# Designing a minibinder against AmmeMemoRadiSam system protein A

The target was bacterial AmmeMemoRadiSam system protein A.

Target sequence: MDAPLQLLDDSEQQFVLDVARKTIIEYVTNGQTPDFASANTKFSQKRGAFVTLHEKSGALRGCIGYVEPIKPLLQTITDMAIACATRDPRFEPVTPDEFPNLDLEVSVLTPLEQIRDIGKIQVGKHGLMIRKGYYSGLLLPQVAAEFGWDRAQFLRETSRKAGLPGDAWKESDAKLYIFSAQVFGGSLL

Starting binder sequence: MEKFLLLIIDADDYNLFMLIDEDGKERIVRREDEDGEVIFVSSDPEDKGLVFVLDEDEEATEIRRRQ

Predicted complex (target, then binder):
Amino acid sequence: MDAPLQLLDDSEQQFVLDVARKTIIEYVTNGQTPDFASANTKFSQKRGAFVTLHEKSGALRGCIGYVEPIKPLLQTITDMAIACATRDPRFEPVTPDEFPNLDLEVSVLTPLEQIRDIGKIQVGKHGLMIRKGYYSGLLLPQVAAEFGWDRAQFLRETSRKAGLPGDAWKESDAKLYIFSAQVFGGSLL
Amino acid sequence: MEKFLLLIIDADDYNLFMLIDEDGKERIVRREDEDGEVIFVSSDPEDKGLVFVLDEDEEATEIRRRQ
Repeated sequence: MDAPLQLLDDSEQQFVLDVARKTIIEYVTNGQTPDFASANTKFSQKRGAFVTLHEKSGALRGCIGYVEPIKPLLQTITDMAIACATRDPRFEPVTPDEFPNLDLEVSVLTPLEQIRDIGKIQVGKHGLMIRKGYYSGLLLPQVAAEFGWDRAQFLRETSRKAGLPGDAWKESDAKLYIFSAQVFGGSLL
Repeated sequence: MEKFLLLIIDADDYNLFMLIDEDGKERIVRREDEDGEVIFVSSDPEDKGLVFVLDEDEEATEIRRRQ
């Protein structure tokens, strides 16, 4: 299957990255949420997305996102930028003194595609999500490739990430989803 | 009883969720195992460890505030 028609080109990626950047800076500094508008219809489509901050050393500083596409892309990015910088419970809220030492990354997910045929899973291309009631979990595309997993291991480990037995994906009430992601970033300043 | 929307919000930990009530109030919660039961604990300091539980009733599973 080809990539969805919803892929962002380089200028669109830069725009979304700038939205996240400006939102973090303005919110952390002034408590204000910038308002962005665009005629580009890709930005009004509902998309899952993650916003990630790292220190220049590479250490994680925050990472929050919506996996499910419940809000328009720009709203998701704005909300997740604020949450990443100020509401990740693993870390204290970001302060303006930190800005020179931070790198920003945005991940825009393709829409989740429910599958019934596990043969559609392309290890190395797809992320995998399992849901069974309120048990849910996901693994990003690069995880399976990094560990050299085959499809069966990918399914087993995704089930375990959801807090389920490794074979839970075989159960009739378990739902499987694939997705991919566009990842782009730069310095926060 | 309140209905809550629960969203995966953490690609790293997979135990963090956004819990959204009918009024749109958002809480970041952590999924935890309490003696074999799934619970969700608010990360908001002002909630002082407020807990939500699954209410598994016949054909429906709902999240509700634990008293």

All structures and binding outcomes here were computed predictions, not measurements.

## Trial 1: D10S and S43A

Together, D10S and S43A were predicted to boost binding, and both were carried forward. The binder's loop residue Asp10 had formed a salt bridge with target Arg90, whereas serine only grazed target Phe50, Cys63, Gly65 and Arg90. Binder position 43, in another loop, rested on target Pro89 before and after. Small, uncharged side chains may have suited these partly nonpolar surfaces, but neither edit was tested alone.

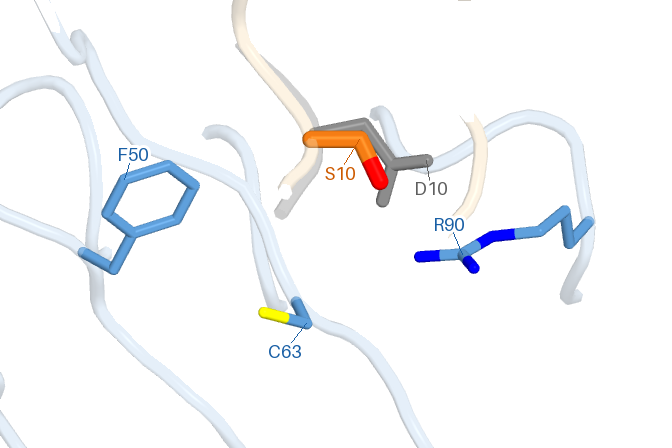
D10S beside target Phe50, Cys63 and Arg90, with the old side chain gray, the new one orange and target residues blue. Here and below, any dashes link polar atoms that lie close in one sampled model; some don't hold up in repeat predictions, and the text doesn't count them.

## Trial 2: I8R and R27Y

The strand edits I8R and R27Y were predicted to boost binding and joined the best design so far. Binder Arg8 kept isoleucine's packing against target Gly137 and Leu138, but not against Val67, Met129 or Ser136. Binder position 27 stayed at the fringe of target Arg87. Elsewhere, binder Asp44 gained a salt bridge with that arginine, and binder Leu6 and Leu54 met target Tyr134. These gains may have outweighed packing lost at target Gly65, Tyr66 and Ile70.

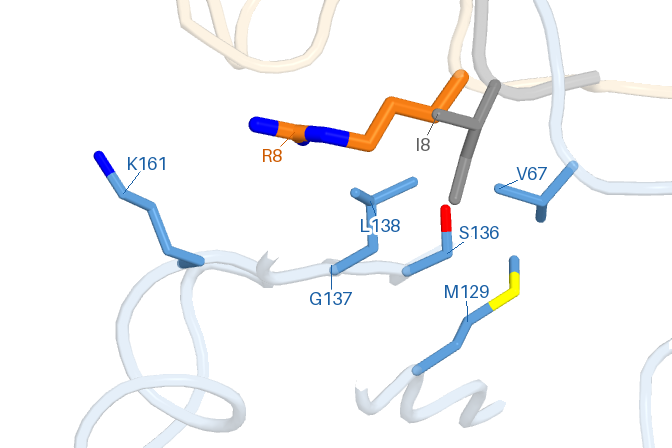
I8R among target Val67, Met129, Ser136, Gly137 and Leu138.

## Trial 3: R8Y and T61R

Pairing R8Y with T61R was predicted to diminish binding, so neither was kept. Binder Tyr8 lay against target Gly137 and Leu138, as arginine had, and added Ser136. On the binder's sixth strand, Thr61 had touched target Tyr134, but arginine found no lasting partner. Losing that contact, or the charge at binder position 8, could explain the decline.

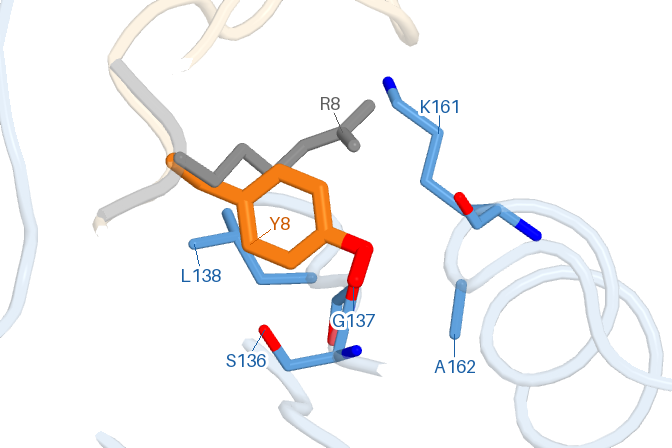
R8Y near target Ser136, Gly137, Leu138 and Lys161.

## Trial 4: E26D and D33E

E26D and D33E, both on the binder's third strand, were predicted to boost binding and were retained. Binder Glu26 had made a salt bridge with target Lys71 and a backbone hydrogen bond to target Arg87. The shorter aspartate paired with that arginine's charge instead, perhaps a better fit, though it remained near the like-charged target Asp79. Binder position 33 had no stable target contact in either form.

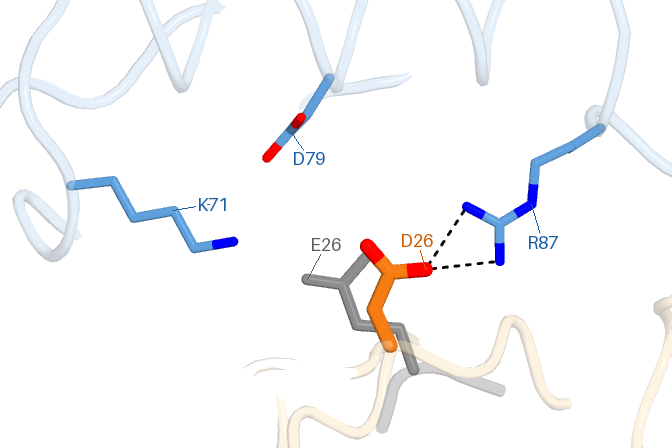
E26D with target Lys71, Asp79 and Arg87.

## Trial 5: R8I and Y27R

R8I and Y27R restored two starting residues and were predicted to diminish binding. Binder Ile8 packed against target Met129, Ser136, Gly137 and Leu138, but lacked arginine's hydrogen bond to Ser136. Binder position 27 still only brushed target Arg87. Broader nonpolar contact apparently did not make up for the double reversal, and the binder kept Arg8 and Tyr27.

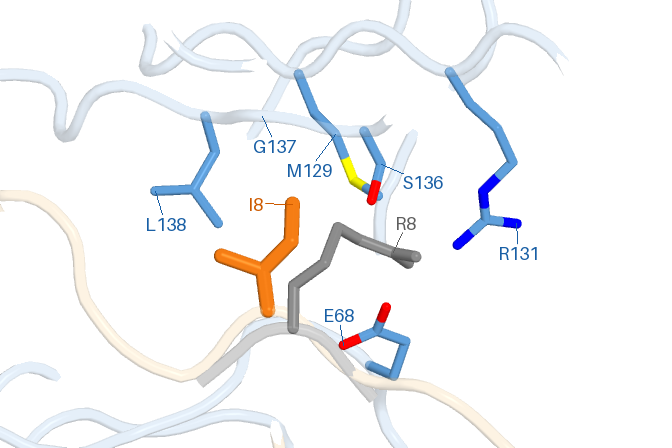
R8I beside target Met129, Ser136, Gly137 and Leu138.

## Trial 6: S10D and A11S

The adjacent loop edits S10D and A11S were predicted to diminish binding and were dropped. Both binder positions remained in marginal contact around target Phe50, and aspartate did not recover its earlier salt bridge with target Arg90. The contacts explained little, although polar groups without partners may have been costly beside target Phe50 and Leu138.

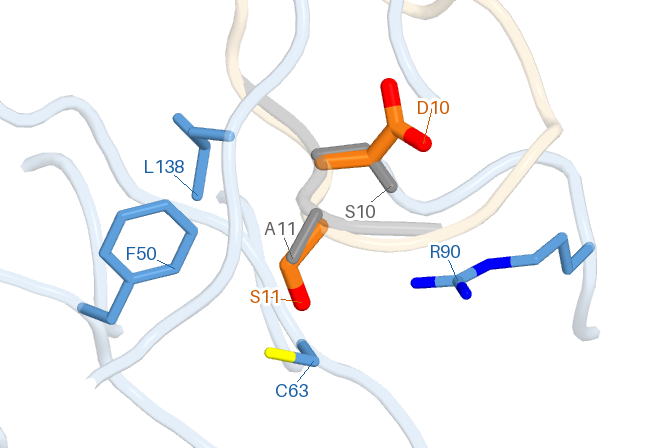
S10D and A11S near target Phe50, Cys63, Arg90 and Leu138.

## Trial 7: R8P and A11I

With R8P and A11I, predicted binding was essentially unchanged, and the best design so far stood. Binder Pro8 lost the hydrogen bond to target Ser136 but packed against it and target Met129. Where alanine had made only glancing contact, binder Ile11 reached target Phe50, Cys63 and Leu140. A loss at one position may have offset a gain at the other.

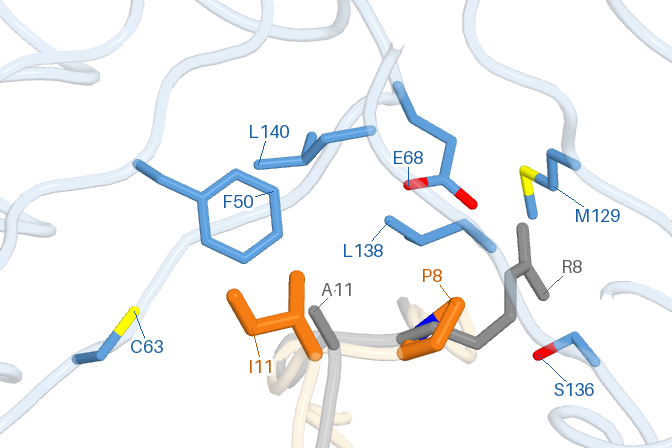
R8P and A11I with target Phe50, Cys63, Met129, Ser136 and Leu140.

## Trial 8: L16W and D44E

Combining L16W and D44E was predicted to diminish binding, and both were discarded. Position 16, on the binder's second strand, still rested on target Pro89, while binder loop position 44 kept its salt bridge with target Arg87. However, binder Leu5 lost packing against target Ile70, as did binder Ile9 against target Gly65 and Tyr66. The larger side chains may have displaced that part of the interface.

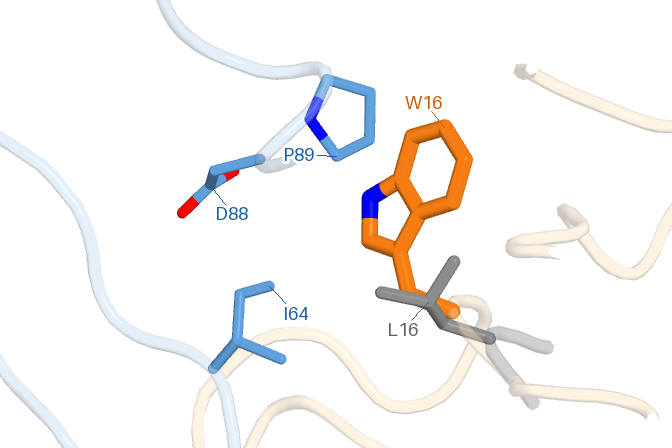
L16W beside target Ile64, Asp88 and Pro89.

## Trial 9: Y14E and E58Y

The loop edits Y14E and E58Y were predicted to boost binding and were carried forward. Binder Tyr14 had packed against target Lys161 and Gly163, which glutamate only skimmed. Binder Glu58 had lacked a steady partner, whereas tyrosine lay against target Tyr134 and hydrogen-bonded to the backbone of target Gly133. Binder Phe40 also met target Tyr134, and binder Met18 regained target Tyr66. The added aromatic packing was a plausible cause, though the edits were not separated.

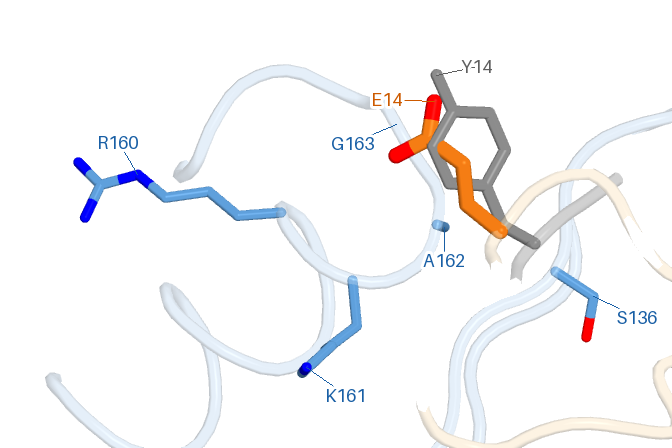
Y14E near target Arg160, Lys161, Ala162 and Gly163.

## Trial 10: R8P and L54F

R8P, now with L54F, was predicted to diminish binding, so the pair was set aside. Proline packed against target Met129, Ser136 and Leu138 but could not donate arginine's hydrogen bonds to the target backbone at Ser136 and Lys161. On the binder's fifth strand, Phe54 lost the backbone hydrogen bond that leucine had made to target Tyr134. Binder Arg31 and Phe40 also lost contacts with that tyrosine, suggesting that the whole patch had loosened.

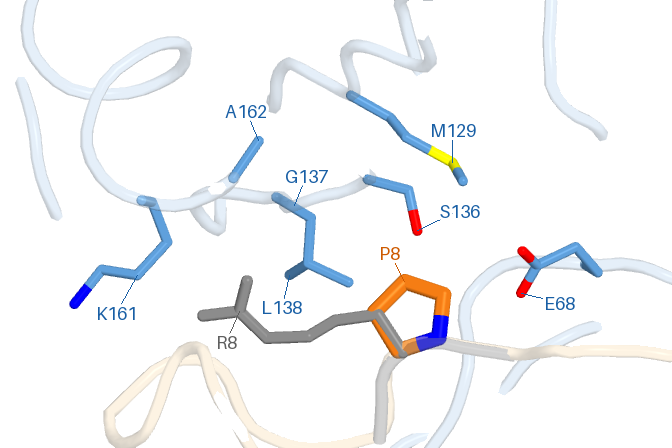
R8P among target Met129, Ser136, Leu138 and Lys161.

## Trial 11: E14L and E56L

Predicted binding stayed about level after the loop edits E14L and E56L, and neither was adopted. Binder Leu14, like glutamate, hardly reached target Lys161 and Gly163. Binder Leu56 turned a faint contact with target Tyr134 into packing, but binder Leu6, Asp55 and Tyr58 lost interactions with the same residue. The new contact seemed merely to replace existing ones.

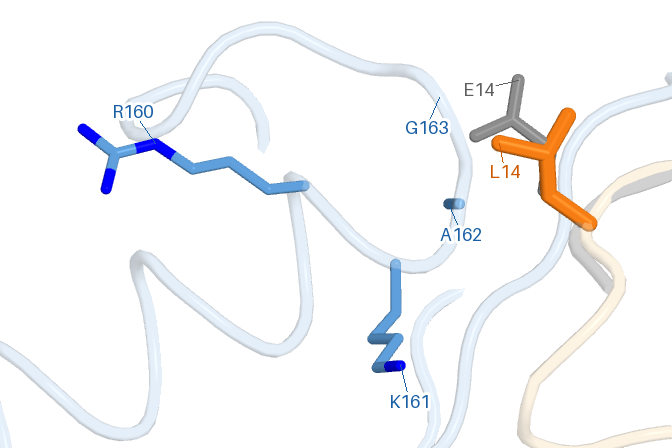
E14L beside target Arg160, Lys161, Ala162 and Gly163.

## Trial 12: L7W and A11F

L7W and A11F were predicted to diminish binding sharply and were not kept. On the binder's first strand, Trp7 retained leucine's contacts with target Tyr66 and Glu68 and added Ile70. Binder Phe11 extended beyond alanine's reach to pack against target Phe50, Cys63, Leu138 and Leu140. Meanwhile, binder Arg8 lost packing against target Ser136 and sat near the positive target Lys161. Two bulky rings may have forced a poorer fit.

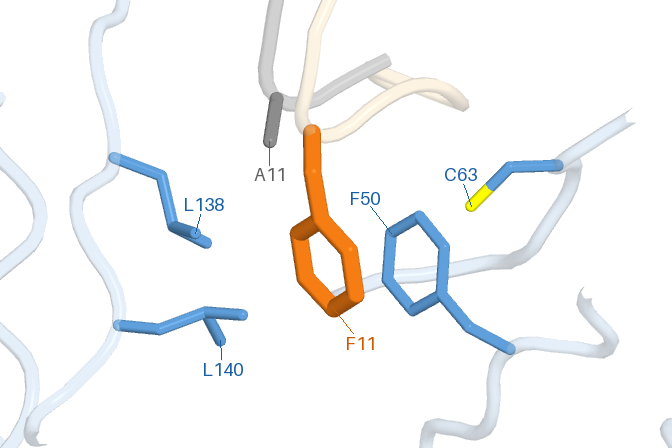
A11F among target Phe50, Cys63, Leu138 and Leu140.

## Trial 13: I28N and Y58T

Introducing I28N and Y58T was predicted to diminish binding greatly, leaving the best design so far unchanged. On the binder's third strand, Asn28 replaced isoleucine's packing against target Arg87 with hydrogen bonds. Binder Thr58 lost tyrosine's hold on target Gly133 and Tyr134. The new polar contacts apparently could not compensate for what was lost at the two sites.

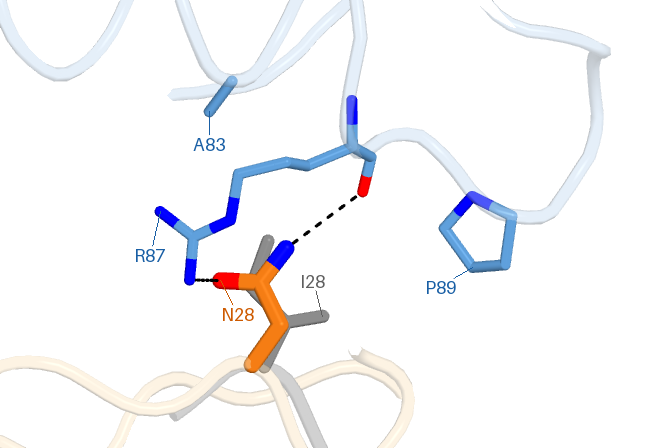
I28N near target Ala83, Arg87 and Pro89.

## Trial 14: L7F and A11L

The pair L7F and A11L was predicted to diminish binding and was dropped. Binder Phe7 added target Ile70 to leucine's contacts, while binder Leu5 lost it. Unlike alanine, binder Leu11 packed against target Phe50, Cys63, Leu138 and Leu140 and made a backbone hydrogen bond to target Lys161. The penalty was milder than with the larger residues of trial 12, consistent with crowding.

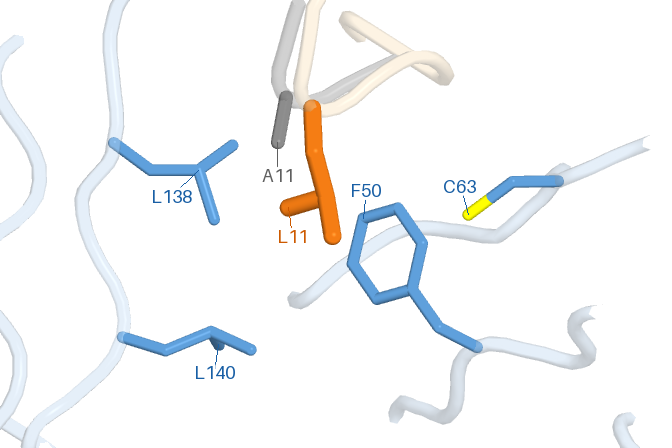
A11L with target Phe50, Cys63, Leu138 and Leu140.

## Trial 15: I28D and Y58W

I28D with Y58W was predicted to diminish binding by a wide margin, and neither was retained. Binder Asp28 exchanged packing against target Arg87 for a salt bridge. Binder Trp58 lay against target Arg131 instead of engaging Gly133 and Tyr134, and binder Met18 lost target Tyr66 and Met80. As in trial 13, the loss could have come from either position or both.

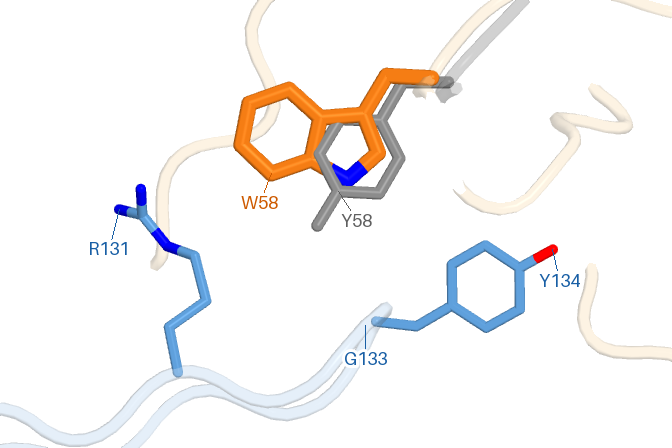
Y58W beside target Arg131, Gly133 and Tyr134.

## The final design

The design from trial 9 was the best overall, with predicted binding far better than at the start. It carried I8R, D10S, Y14E, E26D, R27Y, D33E, S43A and E58Y, and its interface was modelled with confidence.

Final binder sequence: MEKFLLLRISADDENLFMLIDEDGKDYIVRREEEDGEVIFVSADPEDKGLVFVLDEDYEATEIRRRQ

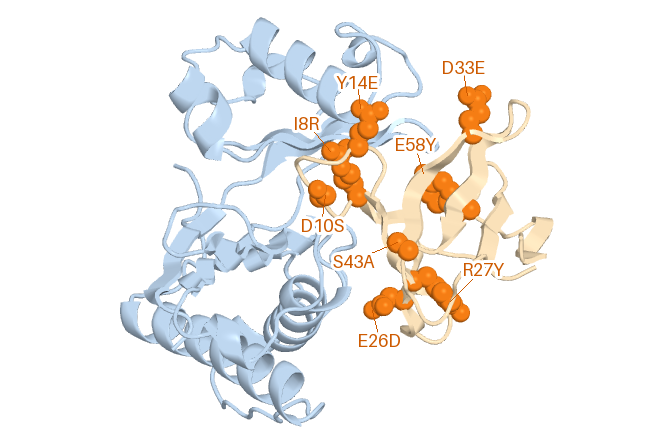
The final complex, with the target pale blue, the binder pale orange and side chains that differ from the start as orange spheres.

## What this target wanted from a binder

The predictions favored a binder with moderately sized hydrophobic residues at Leu5, Leu7, Ile9 and Met18, lying along the target stretch from Ile64 to Ile70 with a backbone hydrogen bond to target Gly65. Around target Arg87, the favored binder combined acidic Asp26 and Asp44 with nonpolar Ile28, while its Leu16 and Ala43 covered target Pro89. The target's Gly133 to Ser136 segment suited hydrogen-bond donors and aromatic rings, supplied by binder Arg8, Arg31, Phe40 and Tyr58. Binder positions 10 and 11 did well as small, uncharged serine and alanine.

The predictions disfavored enlarging binder positions 7 and 11 together, or 16 and 44 together, and especially a polar residue at 28 combined with the loss of Tyr58. No pair that replaced binder Arg8 improved predicted binding. Because edits always came in pairs, these preferences applied most securely to combinations, and extra contacts alone were a poor guide to the outcome.